Student: The target is a Cytophagales sensor of an ECF-type sigma factor, possibly just one domain of it: MKNLLIILALTLSTATMAQQRQTSIRQQGTSIDKEKLESARIAFITNRLSLTPGQAEKFWPLYNQNMQKRRELMREMSKINRMDVKEITEKNATELINRKLDIQQNLLDIEKTFMKEIIEVITPSQALQLGGVNRDFTRQLYRMQGDSRDRRHSN
The starting design is a 63-residue minibinder: SDYDEFFELLFNSPNGERFRRMLRHLRRIMENGDGSPDEYFAAYDDEDDSDIAIDLYMLARDL

Co-folded model of the target and the binder:
């Protein structure tokens, strides 16, 4: 028992030093930790929807695929919305209007397909609640952020 | 609660202050009326930050 705890402590220390070295190498110009955010989202939504392990195993690949498809369409829409006016001609303006409408239609179609898919792996009641739980996740992020700043007090 | 630890790890990472800035920006566009995301999306050109910014907007809007 005592020797096992010492071995565990040594392995944890070694992993921490490796992690710390890797973090140092990446600190300059580094992005937000996408993997930690994904883990927090998975834990939060799984808990709030009361997904069973079997439900979660099948749900999360579908959810992540849906998010990826929608993200790419949203990114394209934003690029169109931010085009320099000098690059817009009468010919390409018609094409861009049509593409924006196509993106809106595709987003709706992706939503309908996603809901059809997930009600085969979670209950329709759980699926109906997903939108509210998504919004609850962002509210939790605001709370955790604001809690730290507010205490430091500049209030 | 059990998942609070995941949130704490996120905010305590080396990039936690960048994440806080993104959340403040998102909160402003959500609270200030129309909620247009275009300038918010444009502020984050790193691939991972861009994905995160868009994902958070979609979650906040239930899109």
């Amino acid at each position: 028992m005592k020797n096992l705890l010492i071995i565990l402590a040594l392995t944890l220390s070694t992993a921490t030093m490796a992690q710390q070295r890797q973090t140092s190498i990446r600190q300059q110009g580094t992005s937000i930790d996408k993997e930690k955010l994904e883990s927090a989202r998975i834990a939060f939504i799984t808990n709030r929807l009361s997904l069973t392990p079997g439900q979660a195993e099948k749900f999360w690949p579908l959810y992540n695929q849906n998010m990826q498809k929608r993200r790419e369409l949203m990114r394209e829409m934003s690029k169109i919305n931010r085009m320099d006016v000098k690059e817009i001609t009468e010919k390409n303006a018609t094409e861009l209007i049509n593409r924006k409408l196509d993106i809106q239609q595709n987003l709706l179609d992706i939503e309908k397909t996603f809901m059809k898919e997930i009600i085969e792996v979670i209950t329709p009641s759980q699926a109906l609640q997903l939108g509210g739980v998504n919004r609850d996740f962002t509210r939790q992020l605001y709370r955790m952020q604001g809690d730290s700043r507010d205490r430091r007090h500049s209030n | 609660s059990d998942y609070d630890e995941f949130f704490e790890l996120l905010f305590n990472s080396p990039n936690g202050e960048r994440f806080r800035r993104m959340l403040r920006h998102l909160r402003r566009i959500m609270e200030n009326g129309d909620g247009s995301p275009d300038e918010y999306f444009a502020a984050y050109d790193d691939e991972d930050d861009s994905d995160i910014a868009i994902d958070l907007y979609m979650l906040a809007r239930d899109l």
How does it sit?

Tutor: Every structure here, like every verdict on binding, is computed rather than measured. The binder has four helices. The first two lay F7, L10, F11 and F19 against a largely hydrophobic target surface that includes L37, F44, F137, L141 and M144. The third reaches target S78 and R82. The fourth tucks I52 against target I32 and L37, while its D51 and D55 pair with target K34, R41, R71 and R75.

Student: Quick sanity check on R to Q at position 24: gain, loss, or wash?

Tutor: A predicted wash. This helix 2 residue only grazes target Q145, as arginine or glutamine, so its charge seems to contribute little. The parent sequence stays.

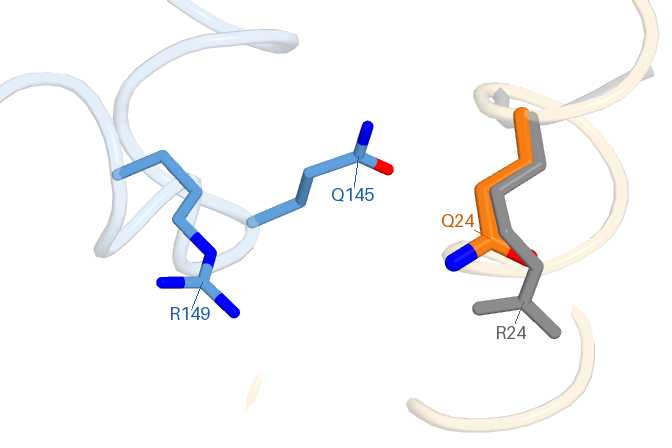
R to Q at position 24 near target Q145 and R149, with the old side chain gray, the new one orange and target residues blue. Dashes in these pictures mark polar contacts in a single prediction; the text follows the consensus of the predictions, so the two can differ.

Student: Does Y to D at position 3 cost us anything in binding?

Tutor: No cost; predicted binding holds. The tyrosine in helix 1 rests on target F44 and N47, while aspartate makes no lasting contact. That packing looks dispensable, but the edit gains nothing and is not kept.

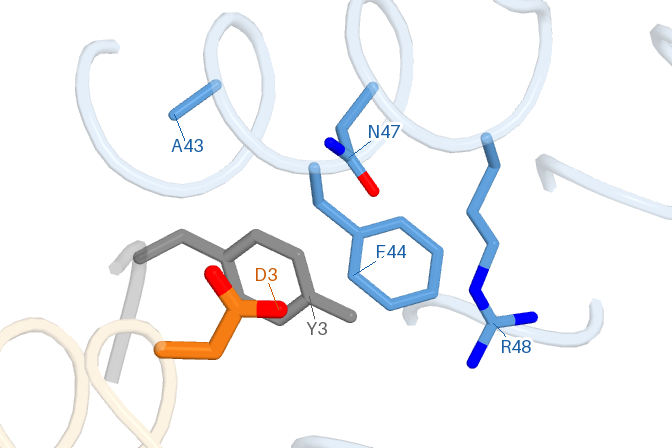
Y to D at position 3, with target F44 and N47.

Student: With L to F at position 59, is binding tightened or loosened?

Tutor: Seemingly neither, in the prediction. Like leucine, the ring on helix 4 meets target M67, N134 and F137. It also reaches target R41, which loses its salt bridge to binder D55. The changes may cancel, and leucine stays.

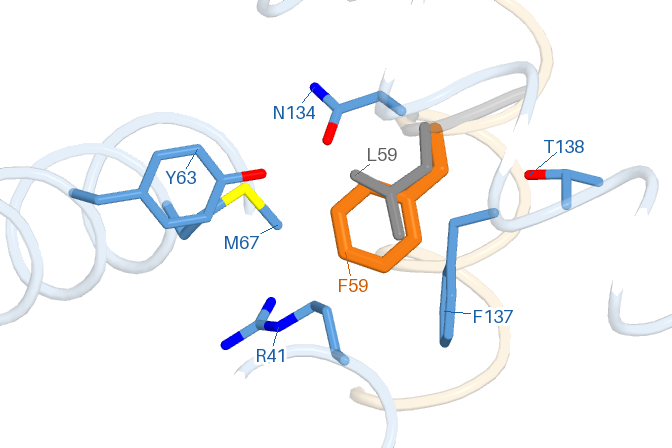
L to F at position 59, with target R41, M67, N134 and F137.

Student: Would D to S at position 4, D to W at position 48 and I to S at position 52 compromise the binder's hold?

Tutor: Yes, the predicted hold is far weaker, so all are dropped. Both aspartates only brush the target, whereas I52 nestles against target I32, K34 and L37. A small polar serine would plausibly leave that patch uncovered, but the variant has no reliable pose, and the bulky tryptophan or the other edit could share the blame.

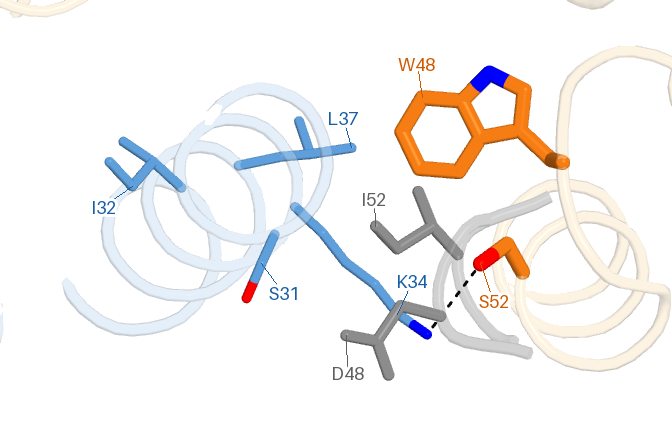
I to S at position 52 and D to W at position 48, with target S31, I32, K34 and L37.

Student: Is the variant with E to D at position 39, M to L at position 58 and L to M at position 59 an improvement?

Tutor: Yes, a predicted improvement, and it becomes the parent sequence. Position 39 has no stable contact either way. L58 keeps target M67 and R70 but gives up R71 and M74. M59 trades target M67 for R41, retaining N134 and F137, and binder D62 gains hydrogen bonds to target N134 and R135. Flexible methionine may let the end of helix 4 settle better, though no edit can be credited alone.

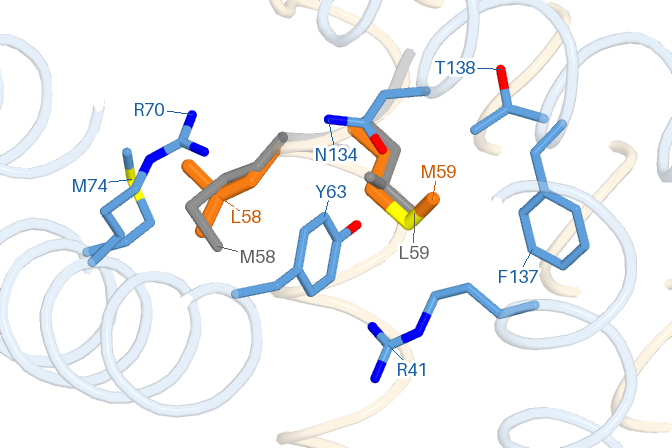
L to M at position 59 and M to L at position 58, with target R41, R70, M74, N134 and F137.

Student: On this parent sequence, is R to Q at position 24 a gain, loss, or wash?

Tutor: A wash again, as modelled. Glutamine keeps the contact with target Q145, adds a hydrogen bond to it, and removes a positive charge near target R149. Exposed polar contacts compete with water, which may be why this buys nothing. Arginine stays.

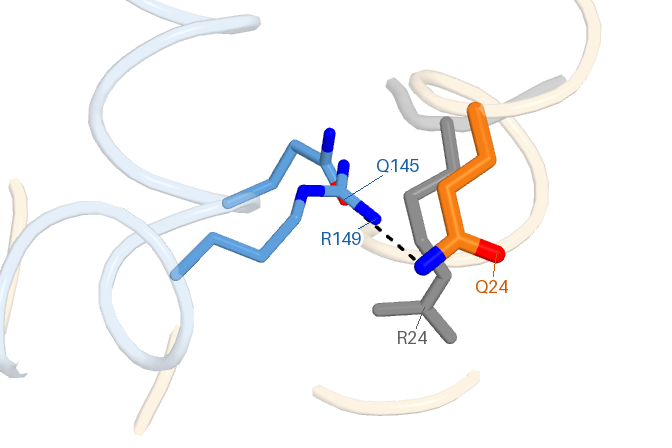
R to Q at position 24, with target Q145 and R149.

Student: Do F to L at position 11, F to I at position 19 and A to K at position 60 cost us anything?

Tutor: Yes, much of the predicted binding is lost, and none is kept. L11 still touches target M144, exchanging Q145 for L141. But F19 spans target I32, L37 and L141, where isoleucine merely skims L37, and lysine loses alanine's close fit against target T138. Less hydrophobic coverage and a positive charge near target R135 are both plausible causes.

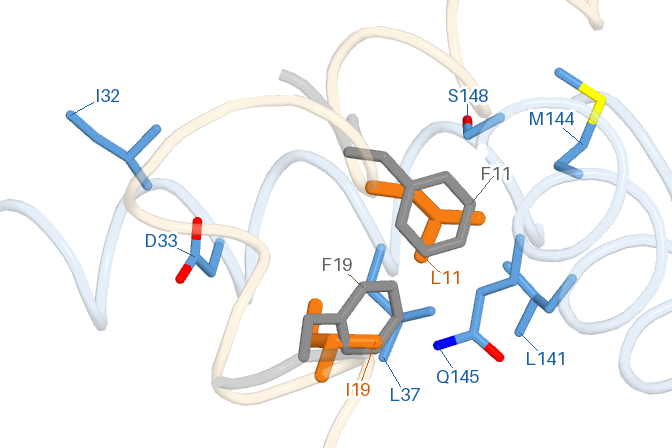
F to L at position 11 and F to I at position 19, with target I32, L37, L141, M144 and Q145.

Student: With D to E at position 2, N to F at position 15 and D to N at position 49, is binding tightened or loosened?

Tutor: Neither, by the look of the prediction, so the parent sequence stands. Position 2 stays clear of the target. Loop residue N15 hydrogen bonds to the backbone of target Q28 and S31, while phenylalanine leans on D33 and K36 instead. Position 49 loses its contacts with target S31 and I32. The new packing perhaps makes up for the lost hydrogen bonds.

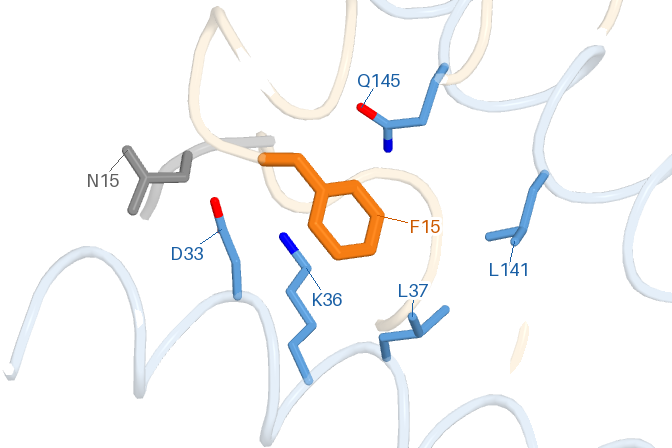
N to F at position 15, with target D33 and K36 and the old binder laid onto the new pose.

Student: Would N to H at position 15 and D to Y at position 55 compromise the hold?

Tutor: Yes, the prediction is far worse, and both are discarded. Histidine shifts the backbone hydrogen bonding to target G29. Tyrosine lies against target L37, R41 and M67 and hydrogen bonds to R41, but cannot form aspartate's salt bridges with R41 and R71. Losing an acid between arginines is the likelier cause, though it is not isolated.

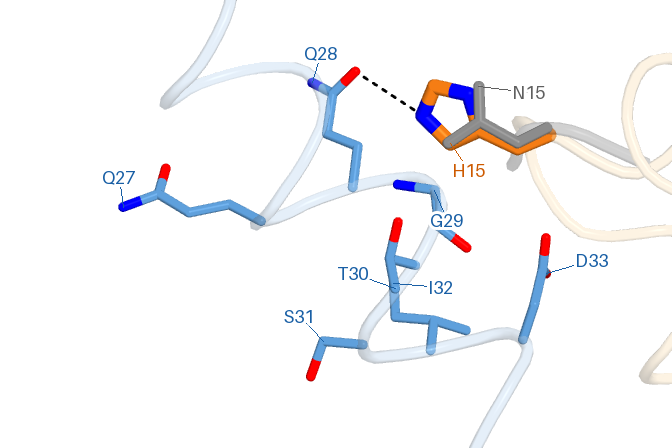
N to H at position 15, with target Q28, G29 and S31.

Student: Is N to Y at position 15, with D to W at position 55 and A to N at position 60, an improvement?

Tutor: No, it's a large predicted step backward and is not kept. There is no trustworthy pose to read contacts from. The variant replaces the asparagine that binds target backbone, the acid that pairs with target R41 and R71, and the alanine against target T138. Each replacement is larger, so crowding may add to the loss of charge.

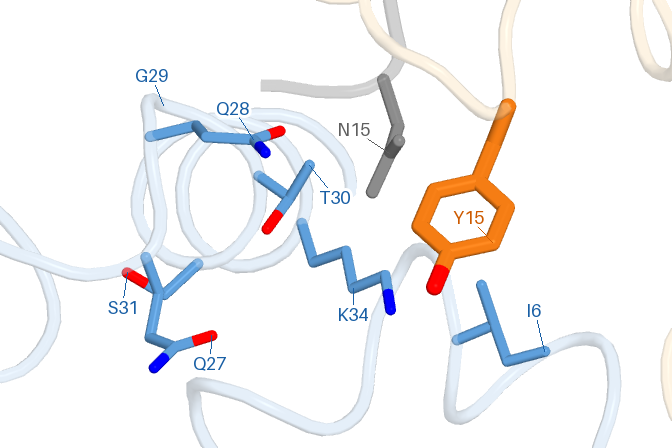
N to Y at position 15, with target Q28, G29, T30 and S31.

Student: Quick check on S to R at position 50: gain, loss, or wash?

Tutor: A predicted gain, and it joins the parent sequence. Serine on helix 4 hydrogen bonds to target R75, while arginine lies against it despite their like charges. Arginines can stack, and nearby binder acids may soften the repulsion. Binder D38 also gains a hydrogen bond to target S78, while binder D51 loses its salt bridge to target K34, so the contacts give no simple explanation.

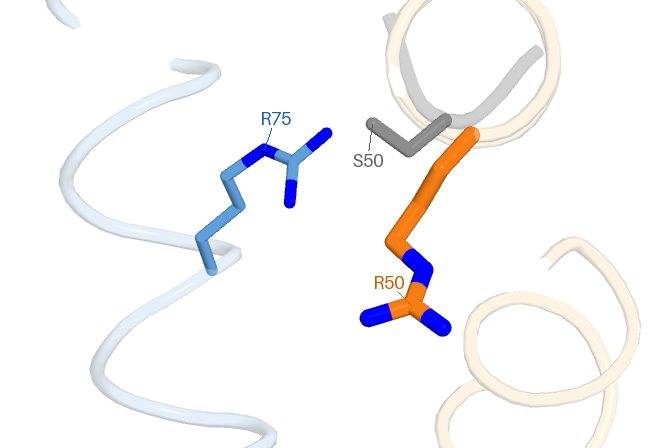
S to R at position 50, with target R75.

Student: Do R to K at position 18 and L to V at position 23 cost us anything?

Tutor: No, the variant gains predicted binding, and both helix 2 edits carry forward. Lysine keeps arginine's contact with target I32 and adds a hydrogen bond to the backbone of T30. Valine retains target L141 and Q145 and picks up Y142, and binder D62 gains a salt bridge to target R70. The smaller side chains may seat the helix better, but their shares cannot be separated.

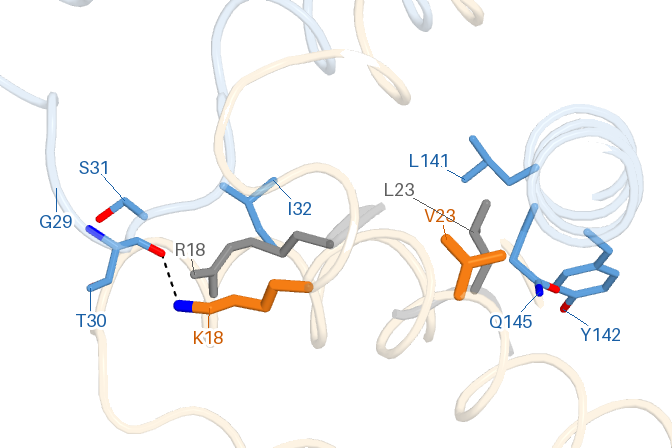
L to V at position 23 and R to K at position 18, with target T30, I32, L141, Y142 and Q145.

Student: With A to E at position 42 and E to D at position 47, is binding tightened or loosened?

Tutor: Seemingly neither, as computed, so they are left out. Where alanine just touches target R82, glutamate adds a salt bridge, but binder D39 loses its own to that arginine. Shortening position 47 swaps a salt bridge with target R75 for a backbone hydrogen bond. The pairings appear merely reshuffled.

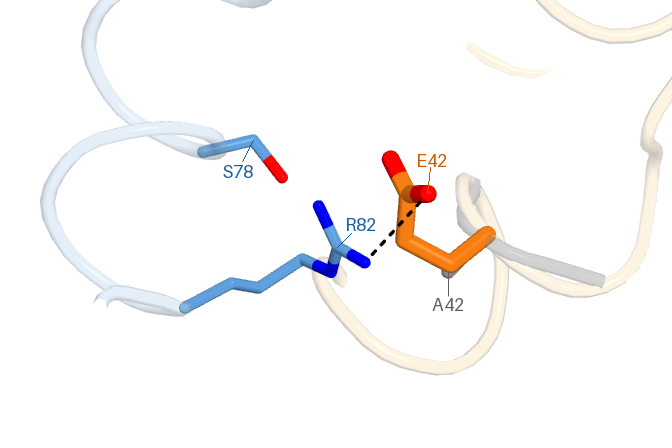
A to E at position 42, with target S78 and R82.

Student: Would F to S at position 7, F to H at position 11 and K to F at position 18 compromise the hold?

Tutor: Yes, the predicted hold weakens, and none is kept. F7 sits among target A40, F44, F137, Q140, L141 and M144, whereas serine hardly reaches M144. H11 hydrogen bonds to the backbone of target M144 but leaves L141, and F18 keeps target I32 without the bond to T30. The pose shifts, with binder F6 moving onto target F44 and F137, perhaps partly filling in for the missing ring.

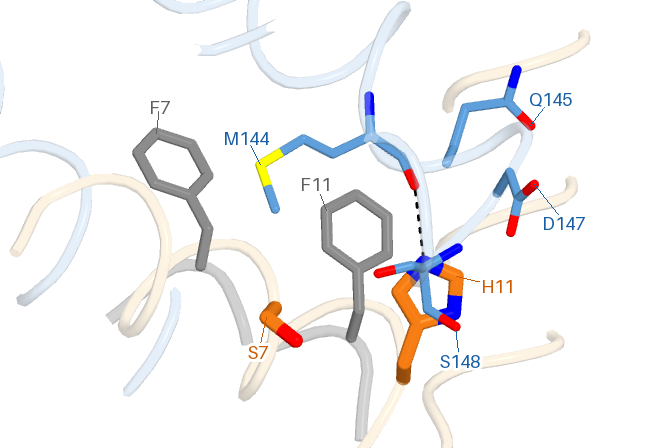
F to S at position 7 and F to H at position 11, with target M144 and Q145 and the old binder laid onto the new pose.

Student: Is F to L at positions 6 and 11, with S to L at position 13, an improvement?

Tutor: No, predicted binding falls steeply, and the parent sequence stays. Position 6 leaves target S39, A40 and A43 for F44, and position 11 lets go of target L141, M144 and Q145. Position 13, once barely in contact, meets target A40. In this shifted pose, binder F7 loses target F44 and F137, suggesting that the neighbouring rings help keep it in place.

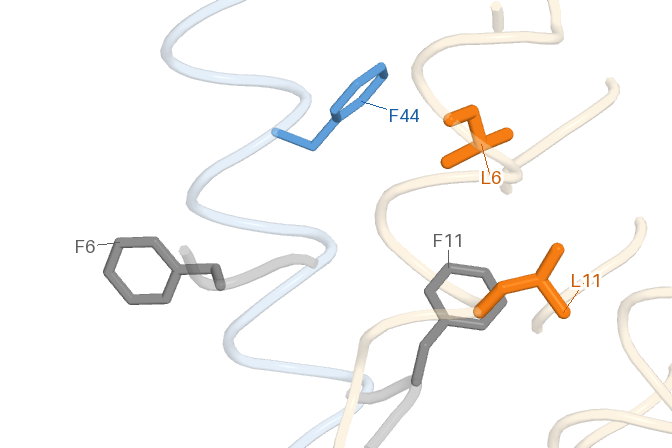
F to L at positions 6 and 11, with target F44 and the old binder laid onto the new pose.

Student: What about N to L at position 15 and L to I at position 63: gain, loss, or wash?

Tutor: A predicted loss, so neither is kept. Position 63 keeps its backbone hydrogen bond to target R135. L15 touches only target G29, and its side chain cannot make asparagine's bonds to the backbone of G29 and S31. That may be the cause, with leucine lacking the alternative packing that phenylalanine finds.

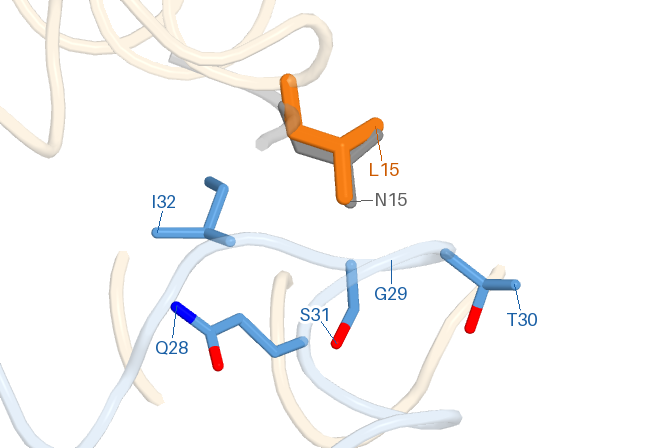
N to L at position 15, with target G29, T30 and S31.

Student: Does D to S at position 62 cost us anything?

Tutor: No cost is predicted, and no gain, so aspartate stays. Serine keeps the hydrogen bonds to target N134 and R135. It loses the salt bridge to target R70 but also the like charge near target E111, which may balance out.

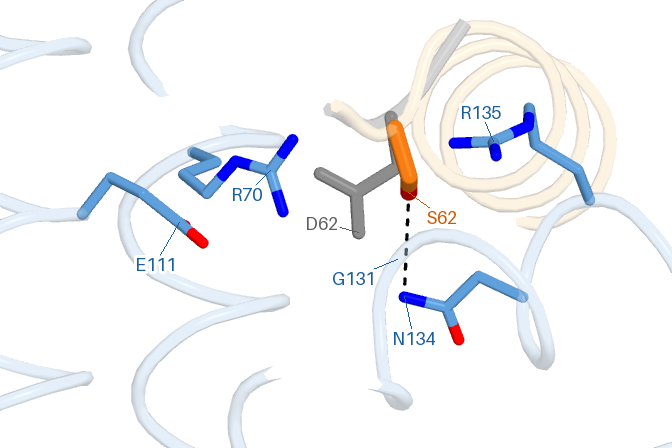
D to S at position 62, with target R70, E111, N134 and R135.

Student: Which design comes out best, and what does this target want?

Tutor: The best carries R to K at position 18, L to V at 23, E to D at 39, S to R at 50, M to L at 58 and L to M at 59: SDYDEFFELLFNSPNGEKFRRMVRHLRRIMENGDGSPDDYFAAYDDEDDRDIAIDLYLMARDL

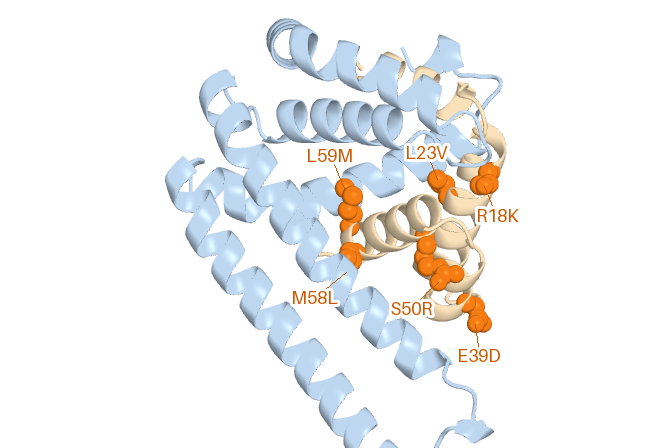
The whole final complex, with the target pale blue, the binder pale orange and side chains that differ from the start as orange spheres.

Tutor: Its predicted binding is far better than the start's, with a confidently modelled interface. The predictions favor aromatic rings at binder positions 6, 7, 11 and 19 over the target's hydrophobic surface, a branched hydrophobic residue at 52, an acid at 55 facing target R71, and a small residue at 60. Asparagine suits 15, though phenylalanine is tolerated in one combination. They also favor arginine at 50, lysine at 18 with valine at 23, and leucine at 58 with methionine at 59. Positions 3, 24 and 62 look more forgiving.

Most of this evidence comes from grouped edits, so it points to regions more firmly than to single residues. It argues against shrinking the aromatic cluster, making 52 polar, enlarging 60, or replacing the acid at 55 with a bulky ring.